Minibinder design against a putative P27 family phage terminase small subunit

The target is a putative phage terminase small subunit of the P27 family, from Sporomusaceae.

Target sequence: MSKAAQYQTELDKWQKLFAETTPATQEAVSGLIEKVAYVHSLCWEIEQSINSAGAIKKHPQRPELQKINPQVKEYARLSESYAGIINKLNALRVKNTIEEDDELDEYE

Starting binder: MKMKILLKLVAFFMKPRNRRRLLRRLVNGDKAALKELFRLQRTFRRLARRLKNSGDPAIKRKLREYRREFRQFIREYIKEVLEND

Predicted starting complex, target first:
């Protein structure tokens, strides 16, 4: 699976989740959807690099000398950013499904 | 039996401690809490649909109260996530 495929899969997922919303809502979230798909693809790419190189880097001649792969810290930061964007997108889904409920107002 | 389950879910949500706990979980991105929220939405819709022909003003008032509390809860959740930049 490629980075481009990871981006497109995540983009399609979120576009589908907002497919039944108004065009105004879809336009309002489009940038955030693109951002979440991009951050997802970066997280995937860094994951592959860490899996290949390891989370702990060992000195080539002295394996008792070890350090944390610097990409682990970057991955953690991107993962937090990804989670935050997901949280905002889910709140927007909830807002769209609840805020415009006129059926209850009819019973007044 | 189905009505009993719907009423039990609503009663749980109407308790302030359970609402505050659910809100905290939602704001923290708890995926299970999000599923619970959508389940509550469906539960309120089912309850309203089953009781809309009741004719009893007390039942209609109760349904309106539940809807108002749920809307207020949703507004609070949205504020915490989207407006507390």
């Amino acid at each position: 699976m490629s980075k481009a495929a990871q981006y497109q899969t995540e983009l399609d997922k979120w576009q589908k989740l907002f497919a039944e919303t108004t065009p105004a809502t879809q336009e309002a979230v489009s940038g955030l959807i693109e951002k979440v798909a991009y951050v997802h693809s970066l997280c995937w790419e860094i994951e592959q690099s860490i899996n290949s190189a390891g989370a702990i880097k060992k000195h080539p001649q002295r394996p008792e000398l070890q350090k944390i792969n610097p990409q682990v810290k970057e991955y953690a930061r991107l993962s937090e950013s990804y989670a935050g964007i997901i949280n905002k997108l889910n709140a927007l889904r909830v807002k769209n499904t609840i805020e415009e409920d006129d059926e209850l107002d009819e019973y007044e | 039996m189905k009505m009993k389950i719907l009423l039990k879910l609503v009663a749980f949500f109407m308790k302030p401690r359970n609402r505050r706990r659910l809100l905290r979980r939602l704001v923290n991105g708890d995926k299970a809490a999000l599923k619970e929220l959508f389940r509550l939405q469906r539960t309120f819709r089912r309850l309203a649909r089953r009781l809309k022909n009741s004719g009893d003003p007390a039942i209609k008032r109760k349904l309106r109260e539940y809807r108002r509390e749920f809307r207020q809860f949703i507004r609070e959740y949205i504020k915490e996530v989207l407006e507390n930049d």

All structures and binding effects described here are computed predictions, not measurements.

Q: Binder L37 contacts target V94, K52 grazes target Y107, and R64 lies against target E108. How does a candidate with L37->E, K52->N and R64->Y fare?

A: It ranks far lower, so the starting design remains the parent, the design on which mutations are made. No reliable complex emerges. Placing a charge against nonpolar V94 may be part of the cost.

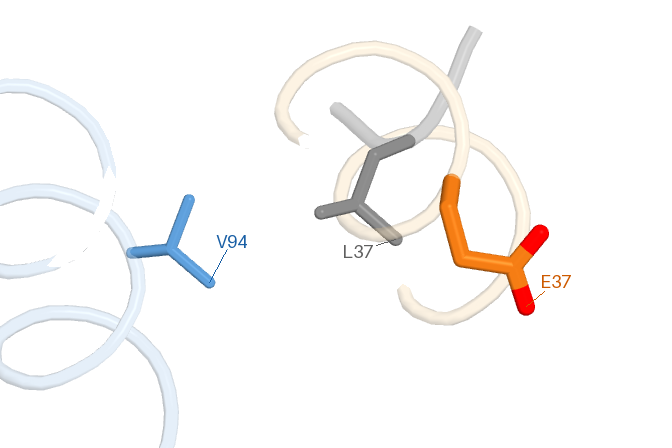
L37->E beside target V94, overlaid on the parent's pose, with the old side chain gray, the new one orange and the target blue. Only one of the repeated predictions is pictured each time, with dashes for its possible hydrogen bonds; the discussion ignores those that don't recur across predictions.

Q: Binder L26 skims target N87, Y77 covers target A91 and V94, and L82 meets target K88, A91 and L92. What follows from L26->I, Y77->M and L82->A?

A: The candidate comes out far behind in the prediction, and its placement is uncertain. Shrinking two side chains on binder helix 4 probably removes useful packing against the target helix.

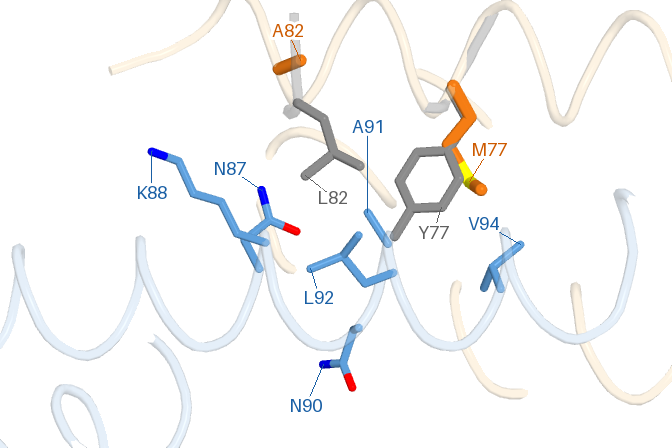
Y77->M and L82->A near target K88, A91, L92 and V94, overlaid on the parent's pose.

Q: Binder R71 forms a salt bridge with target D105. What does R71->V do?

A: This candidate is predicted to bind more weakly, and arginine stays. Valine finds no lasting partner, which suggests that this acidic stretch of the target favors a long, positively charged side chain.

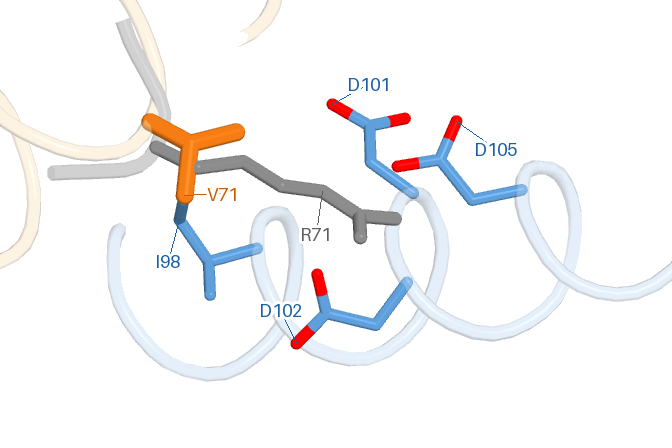
R71->V near target I98, D101, D102 and D105.

Q: Binder R67 rests against target L104. What is the effect of R67->Y?

A: The candidate ranks higher and becomes the parent. Tyrosine keeps the L104 contact, and its ring plausibly suits leucine better than a charged group does. Elsewhere, binder R71 gains contact with target E99, while binder Q41 loses its hydrogen bond to the backbone of target T97.

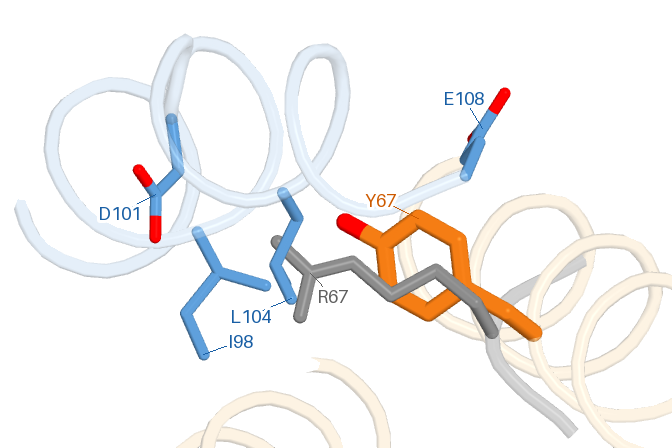
R67->Y among target I98, D101, L104 and E108.

Q: Binder Y67 meets target L104, Y77 target A91 and V94, and L82 target K88, A91 and L92. How do Y67->I, Y77->V and L82->W fare?

A: Binding is much less likely, by the model. I67 touches target L104 and Y107, but V77 disengages, and W82 lies against target N87, N90, A91 and V94. Binder V27 loses its backbone hydrogen bond to N87. Redistributing bulk along helix 4 may disturb its fit.

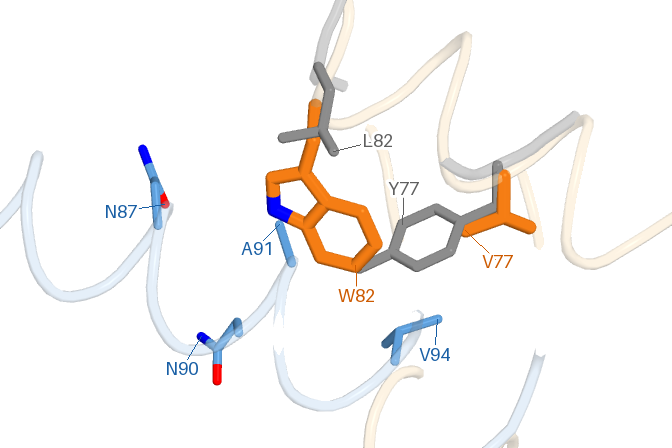
L82->W and Y77->V near target N87, N90, A91 and V94, with the parent overlaid on the new pose.

Q: Binder G29 and F44 brush target N87 and L104, respectively, and R45 pairs with target E103. What happens with G29->S, F44->I and R45->K?

A: The candidate ranks far below the parent. S29 hydrogen-bonds to N87 and I44 contacts L104, but K45 lies against target D101 without the E103 salt bridge. That loss, or the altered loop glycine, may outweigh the added contacts.

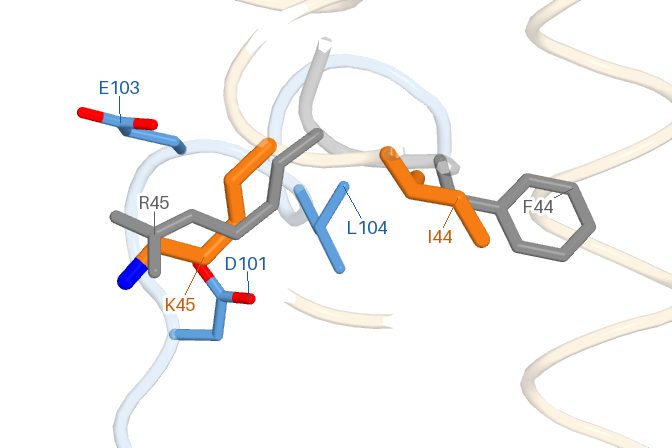
R45->K and F44->I beside target D101, E103 and L104.

Q: Binder K52 has no stable partner, Y67 contacts target L104, and R71 hydrogen-bonds to the backbone of target E99. What about K52->Y, Y67->L and R71->D?

A: Predicted binding is far weaker, with no dependable arrangement of the chains. Removing two positive charges and adding a negative one probably suits the target's acidic tail poorly.

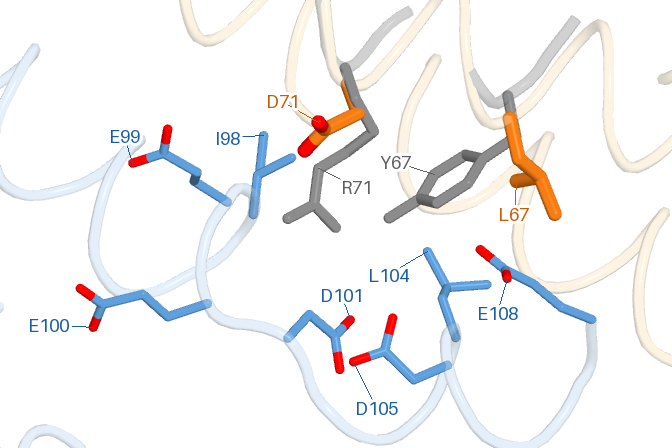
R71->D and Y67->L near target E99, L104, D105 and E108, overlaid on the parent's pose.

Q: Binder K52 makes no persistent contact with the target. What does K52->L do alone?

A: It comes out far behind in the prediction. L52 reaches target E108 and the binder shifts: its F38 leaves target T97, and its Q41 leaves target I98 and D101. Lysine may help position the acidic tail through longer-range attraction.

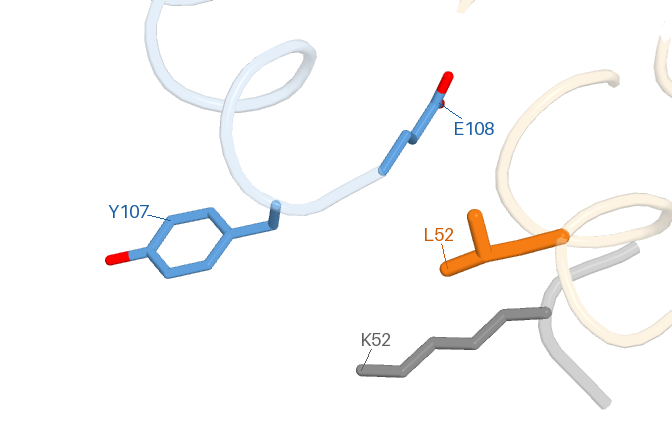
K52->L beside target Y107 and E108.

Q: Binder A48 touches target Y107, R49 forms a salt bridge with target E103, and K52 is unpaired. How do A48->N, R49->P and K52->Q compare?

A: The candidate is far less likely to bind, by the model. It docks differently, with all three new residues at target N90. Proline may distort binder helix 3, and two charges that complement the tail are gone.

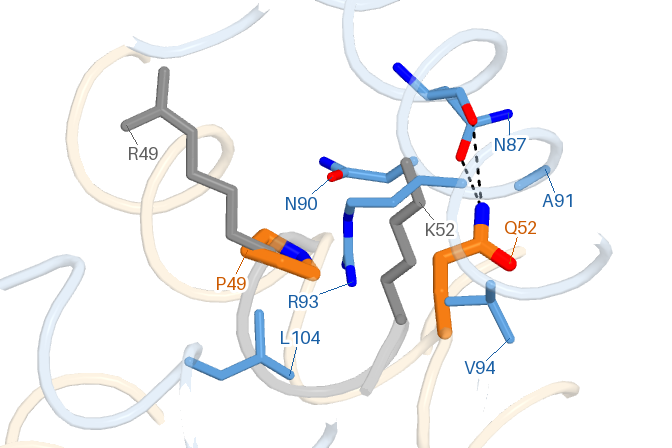
R49->P and K52->Q near target N87, N90 and R93, with the parent overlaid on the new pose.

Q: Binder Q41 contacts target I98 and hydrogen-bonds to target D101, while F12 and A58 lack regular partners. What comes of F12->Y, Q41->H and A58->E?

A: The candidate is predicted to bind more tightly, and all three mutations pass into the new parent. H41 keeps the hydrogen bond and fits against target T97, I98 and D101, while binder R71 gains contact with target E108. Y12 and E58 stay unengaged, so the histidine ring is the likeliest contributor, though it is not tested alone.

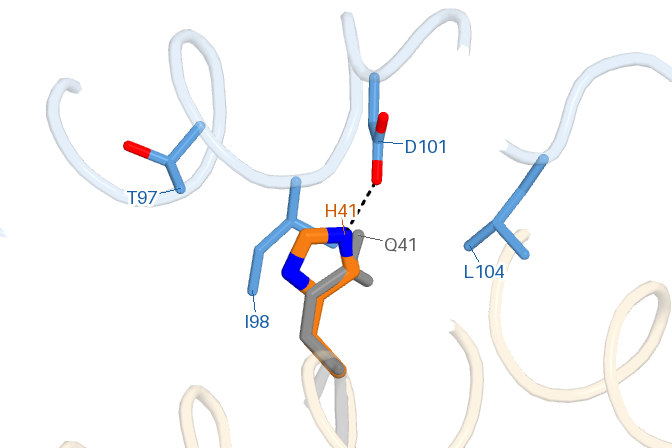
Q41->H among target T97, I98, D101 and L104.

Q: Binder L34 lies against target N90, A48 meets target Y107, and K60 only grazes that tyrosine. What results from L34->G, A48->G and K60->R?

A: The candidate ranks far lower. The G48 backbone hydrogen-bonds to Y107, but G34 and R60 hold no contacts. Two glycines probably loosen helix 3 as well as removing packing surface.

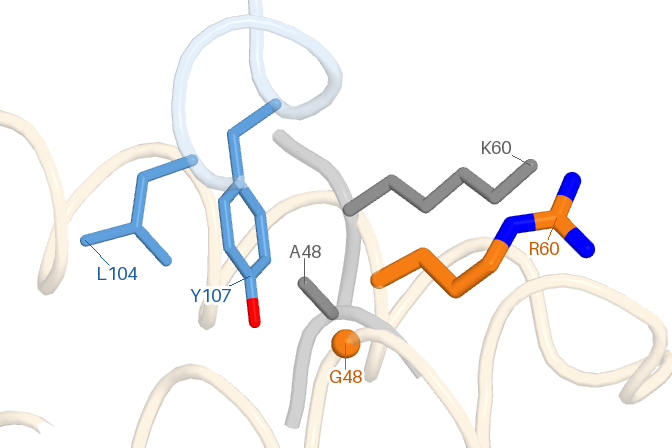
A48->G and K60->R near target L104 and Y107.

Q: Binder A48 contacts target Y107, F70 contacts target I98, and D85 forms a salt bridge with target K88. How do A48->I, F70->Y and D85->W fare?

A: Weaker binding is predicted. I48 reaches target L104 as well as Y107, Y70 keeps I98, and W85 rests against K88 without the charge pair. The lost salt bridge may matter, as may crowding around Y107, which binder L63 no longer touches.

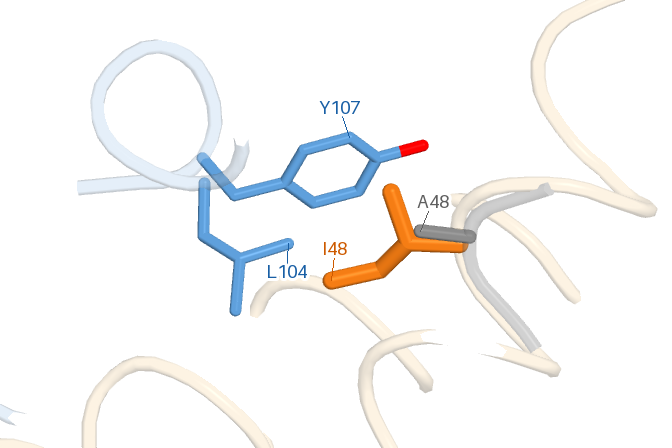
A48->I beside target L104 and Y107.

Q: Binder P57 has no regular partner, R71 engages target E108 and the backbone of target E99, and D85 pairs with target K88. What do P57->E, R71->K and D85->N change?

A: The ranking is about level, and the parent stays. K71 preserves both the salt bridge and the backbone hydrogen bond, N85 hydrogen-bonds to K88, and E57 remains free. Similar polar chemistry seems to suffice.

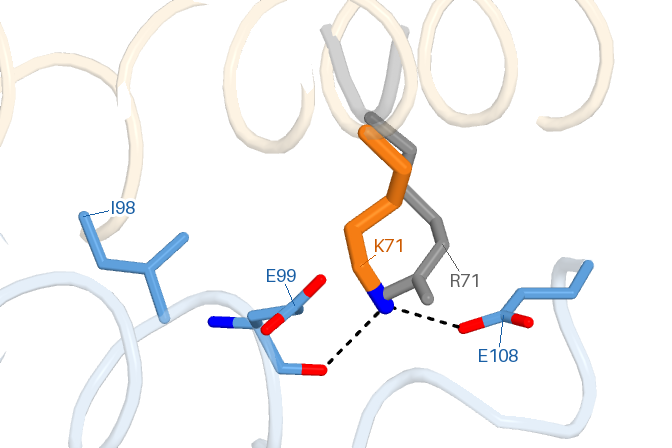
R71->K near target I98, E99 and E108.

Q: Binder L63 and R64 lie against target Y107, which binder L51 just brushes. What is the result of L51->I, L63->F and R64->M?

A: Predicted binding is essentially unchanged, and the mutations are not kept. F63 maintains the Y107 contact, while I51 and M64 touch it only lightly. This edge of the interface appears to tolerate different nonpolar shapes.

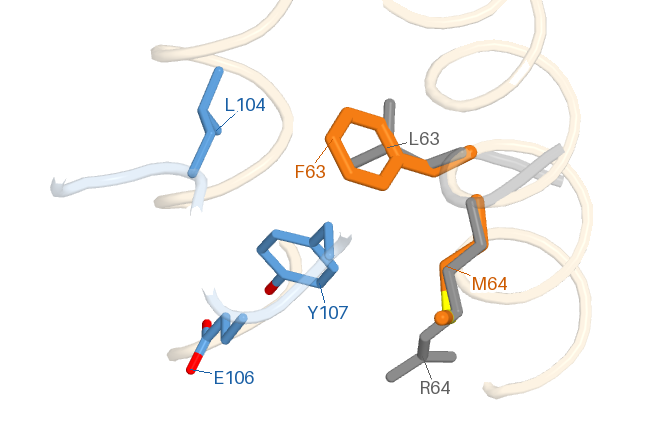
L63->F and R64->M near target L104, E106 and Y107.

Q: Binder R64 meets target Y107, R71 links target E99 and E108, and R75 skims E99. How does the model rate R64->E, R71->W and R75->M?

A: The candidate falls far behind in the prediction and has no settled placement. Stripping three arginines from helix 4 while adding a glutamate likely weakens attraction to the acidic tail.

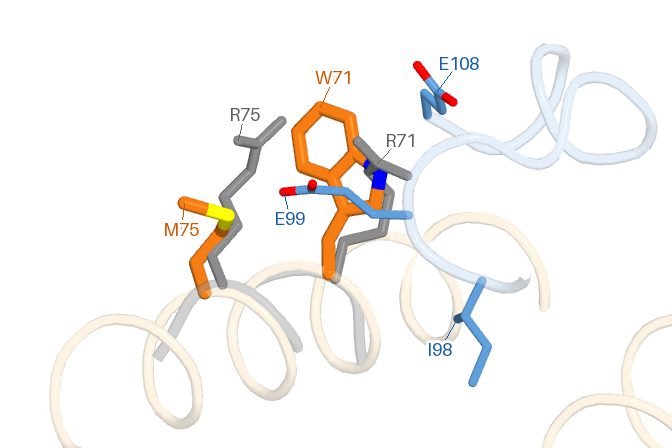
R71->W and R75->M near target I98, E99 and E108, overlaid on the parent's pose.

Q: Binder R45 forms salt bridges with target D101 and E103, L51 grazes target Y107, and R71 holds target E99 and E108. What follows from R45->Y, L51->M and R71->Q?

A: Binding is expected to be much weaker, and the modelled complex is unreliable. Neither tyrosine nor glutamine can form a salt bridge, so lost charge pairing on both helices is a plausible cause.

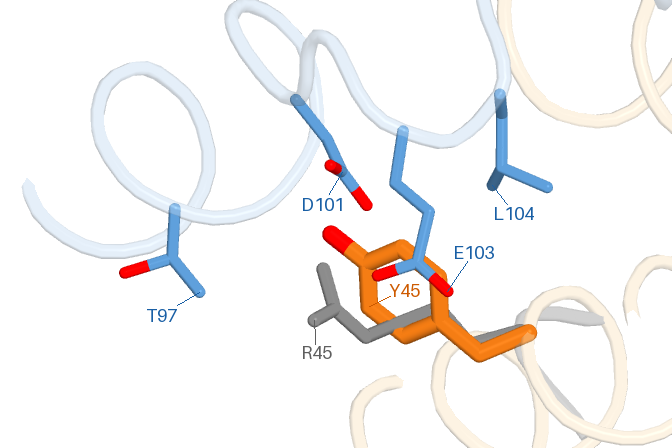
R45->Y near target T97, D101, E103 and L104, overlaid on the parent's pose.

Q: Binder H41 contacts target T97, I98 and D101, A48 meets target Y107, and F70 also meets I98. What happens with H41->R, A48->P and F70->D?

A: This candidate ranks much lower, and the model cannot place it with confidence. Aspartate beside nonpolar I98 and proline within a helix are both likely liabilities, though their effects cannot be separated from the arginine's.

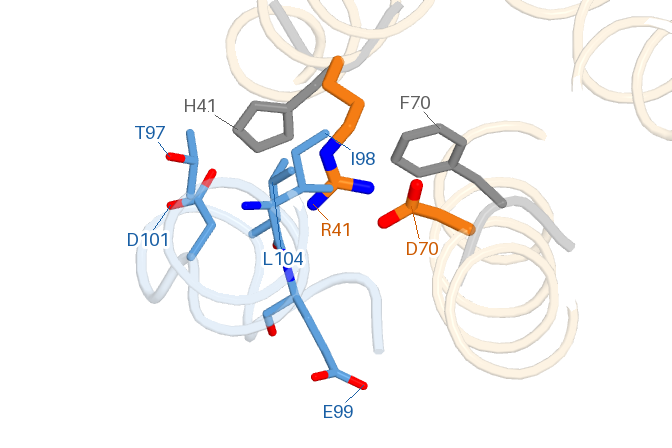
H41->R and F70->D near target T97, I98 and D101, overlaid on the parent's pose.

Q: Binder L34 touches target N90, R71 target E99 and E108, and L82 target K88, A91 and L92. What about L34->I, R71->L and L82->H?

A: By the model, binding becomes far less likely, and no trustworthy pose appears. Leucine cannot replace the charge at 71, and polar histidine may be a poor match for A91 and L92.

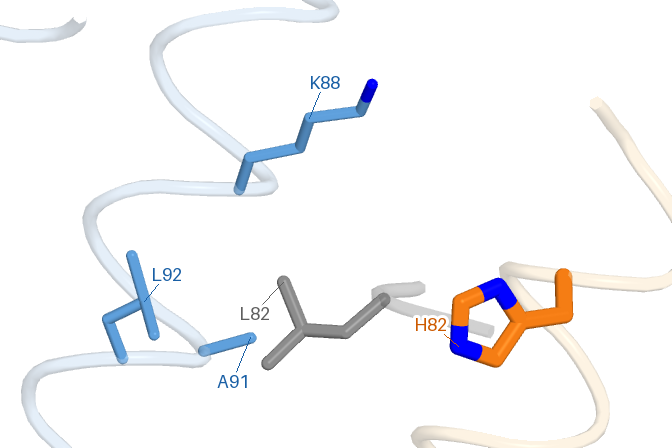
L82->H near target K88, A91 and L92, overlaid on the parent's pose.

Q: Binder R45 pairs with target D101 and E103, L63 contacts target Y107, and Y77 covers target A91 and V94. How do R45->T, L63->S and Y77->M fare?

A: The candidate comes out behind in the prediction. T45 only brushes target D101, E103 and L104, and M77 retains just V94. S63 adds a hydrogen bond to Y107, apparently too little to offset the lost salt bridges and packing.

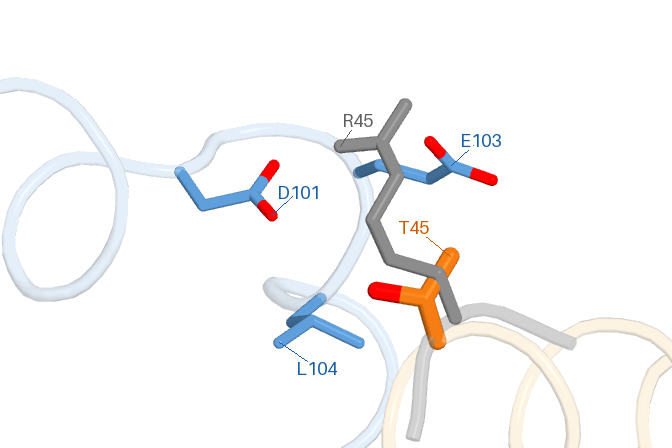
R45->T beside target D101, E103 and L104.

The best design overall carries R67->Y, F12->Y, Q41->H and A58->E. It ranks far higher than the starting binder, and its interface is predicted with confidence.

Final binder: MKMKILLKLVAYFMKPRNRRRLLRRLVNGDKAALKELFRLHRTFRRLARRLKNSGDPEIKRKLREYYREFRQFIREYIKEVLEND

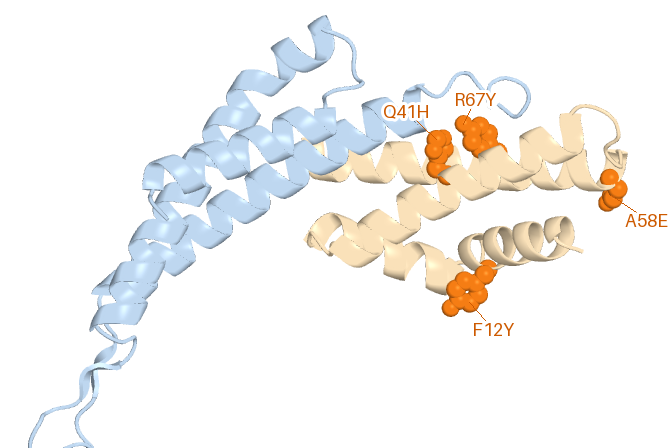
The whole final complex, with the target pale blue, the binder pale orange and the side chains that differ from the start as orange spheres.

The predictions favor a largely nonpolar binder face against the target helix from N87 to E99. Binder L34, L37, F38, F70 and I74 cover the region around target N90, V94 and I98, while binder Y77, I78, V81 and L82 cover the region around target A91 and K95. Where the target helix gives way to its tail, the favored design has rings: binder H41, which also hydrogen-bonds to target D101, and binder Y67, against target L104 and Y107.

For the acidic tail, the predictions favor long, positive side chains: binder R45 for target D101 and E103, binder R49 for E103, and arginine or lysine at binder position 71 for target E108 and the E99 backbone. Binder K52 is favored even without a lasting contact, and a polar residue at binder position 85 appears to suit target K88.

The predictions generally disfavor removing those positive charges, putting acids against the nonpolar patch, shrinking binder Y77, replacing binder L82, and introducing glycine or proline into helix 3. Most of these cautions rest on combined mutations, and only the costs of R71->V and K52->L are seen in isolation.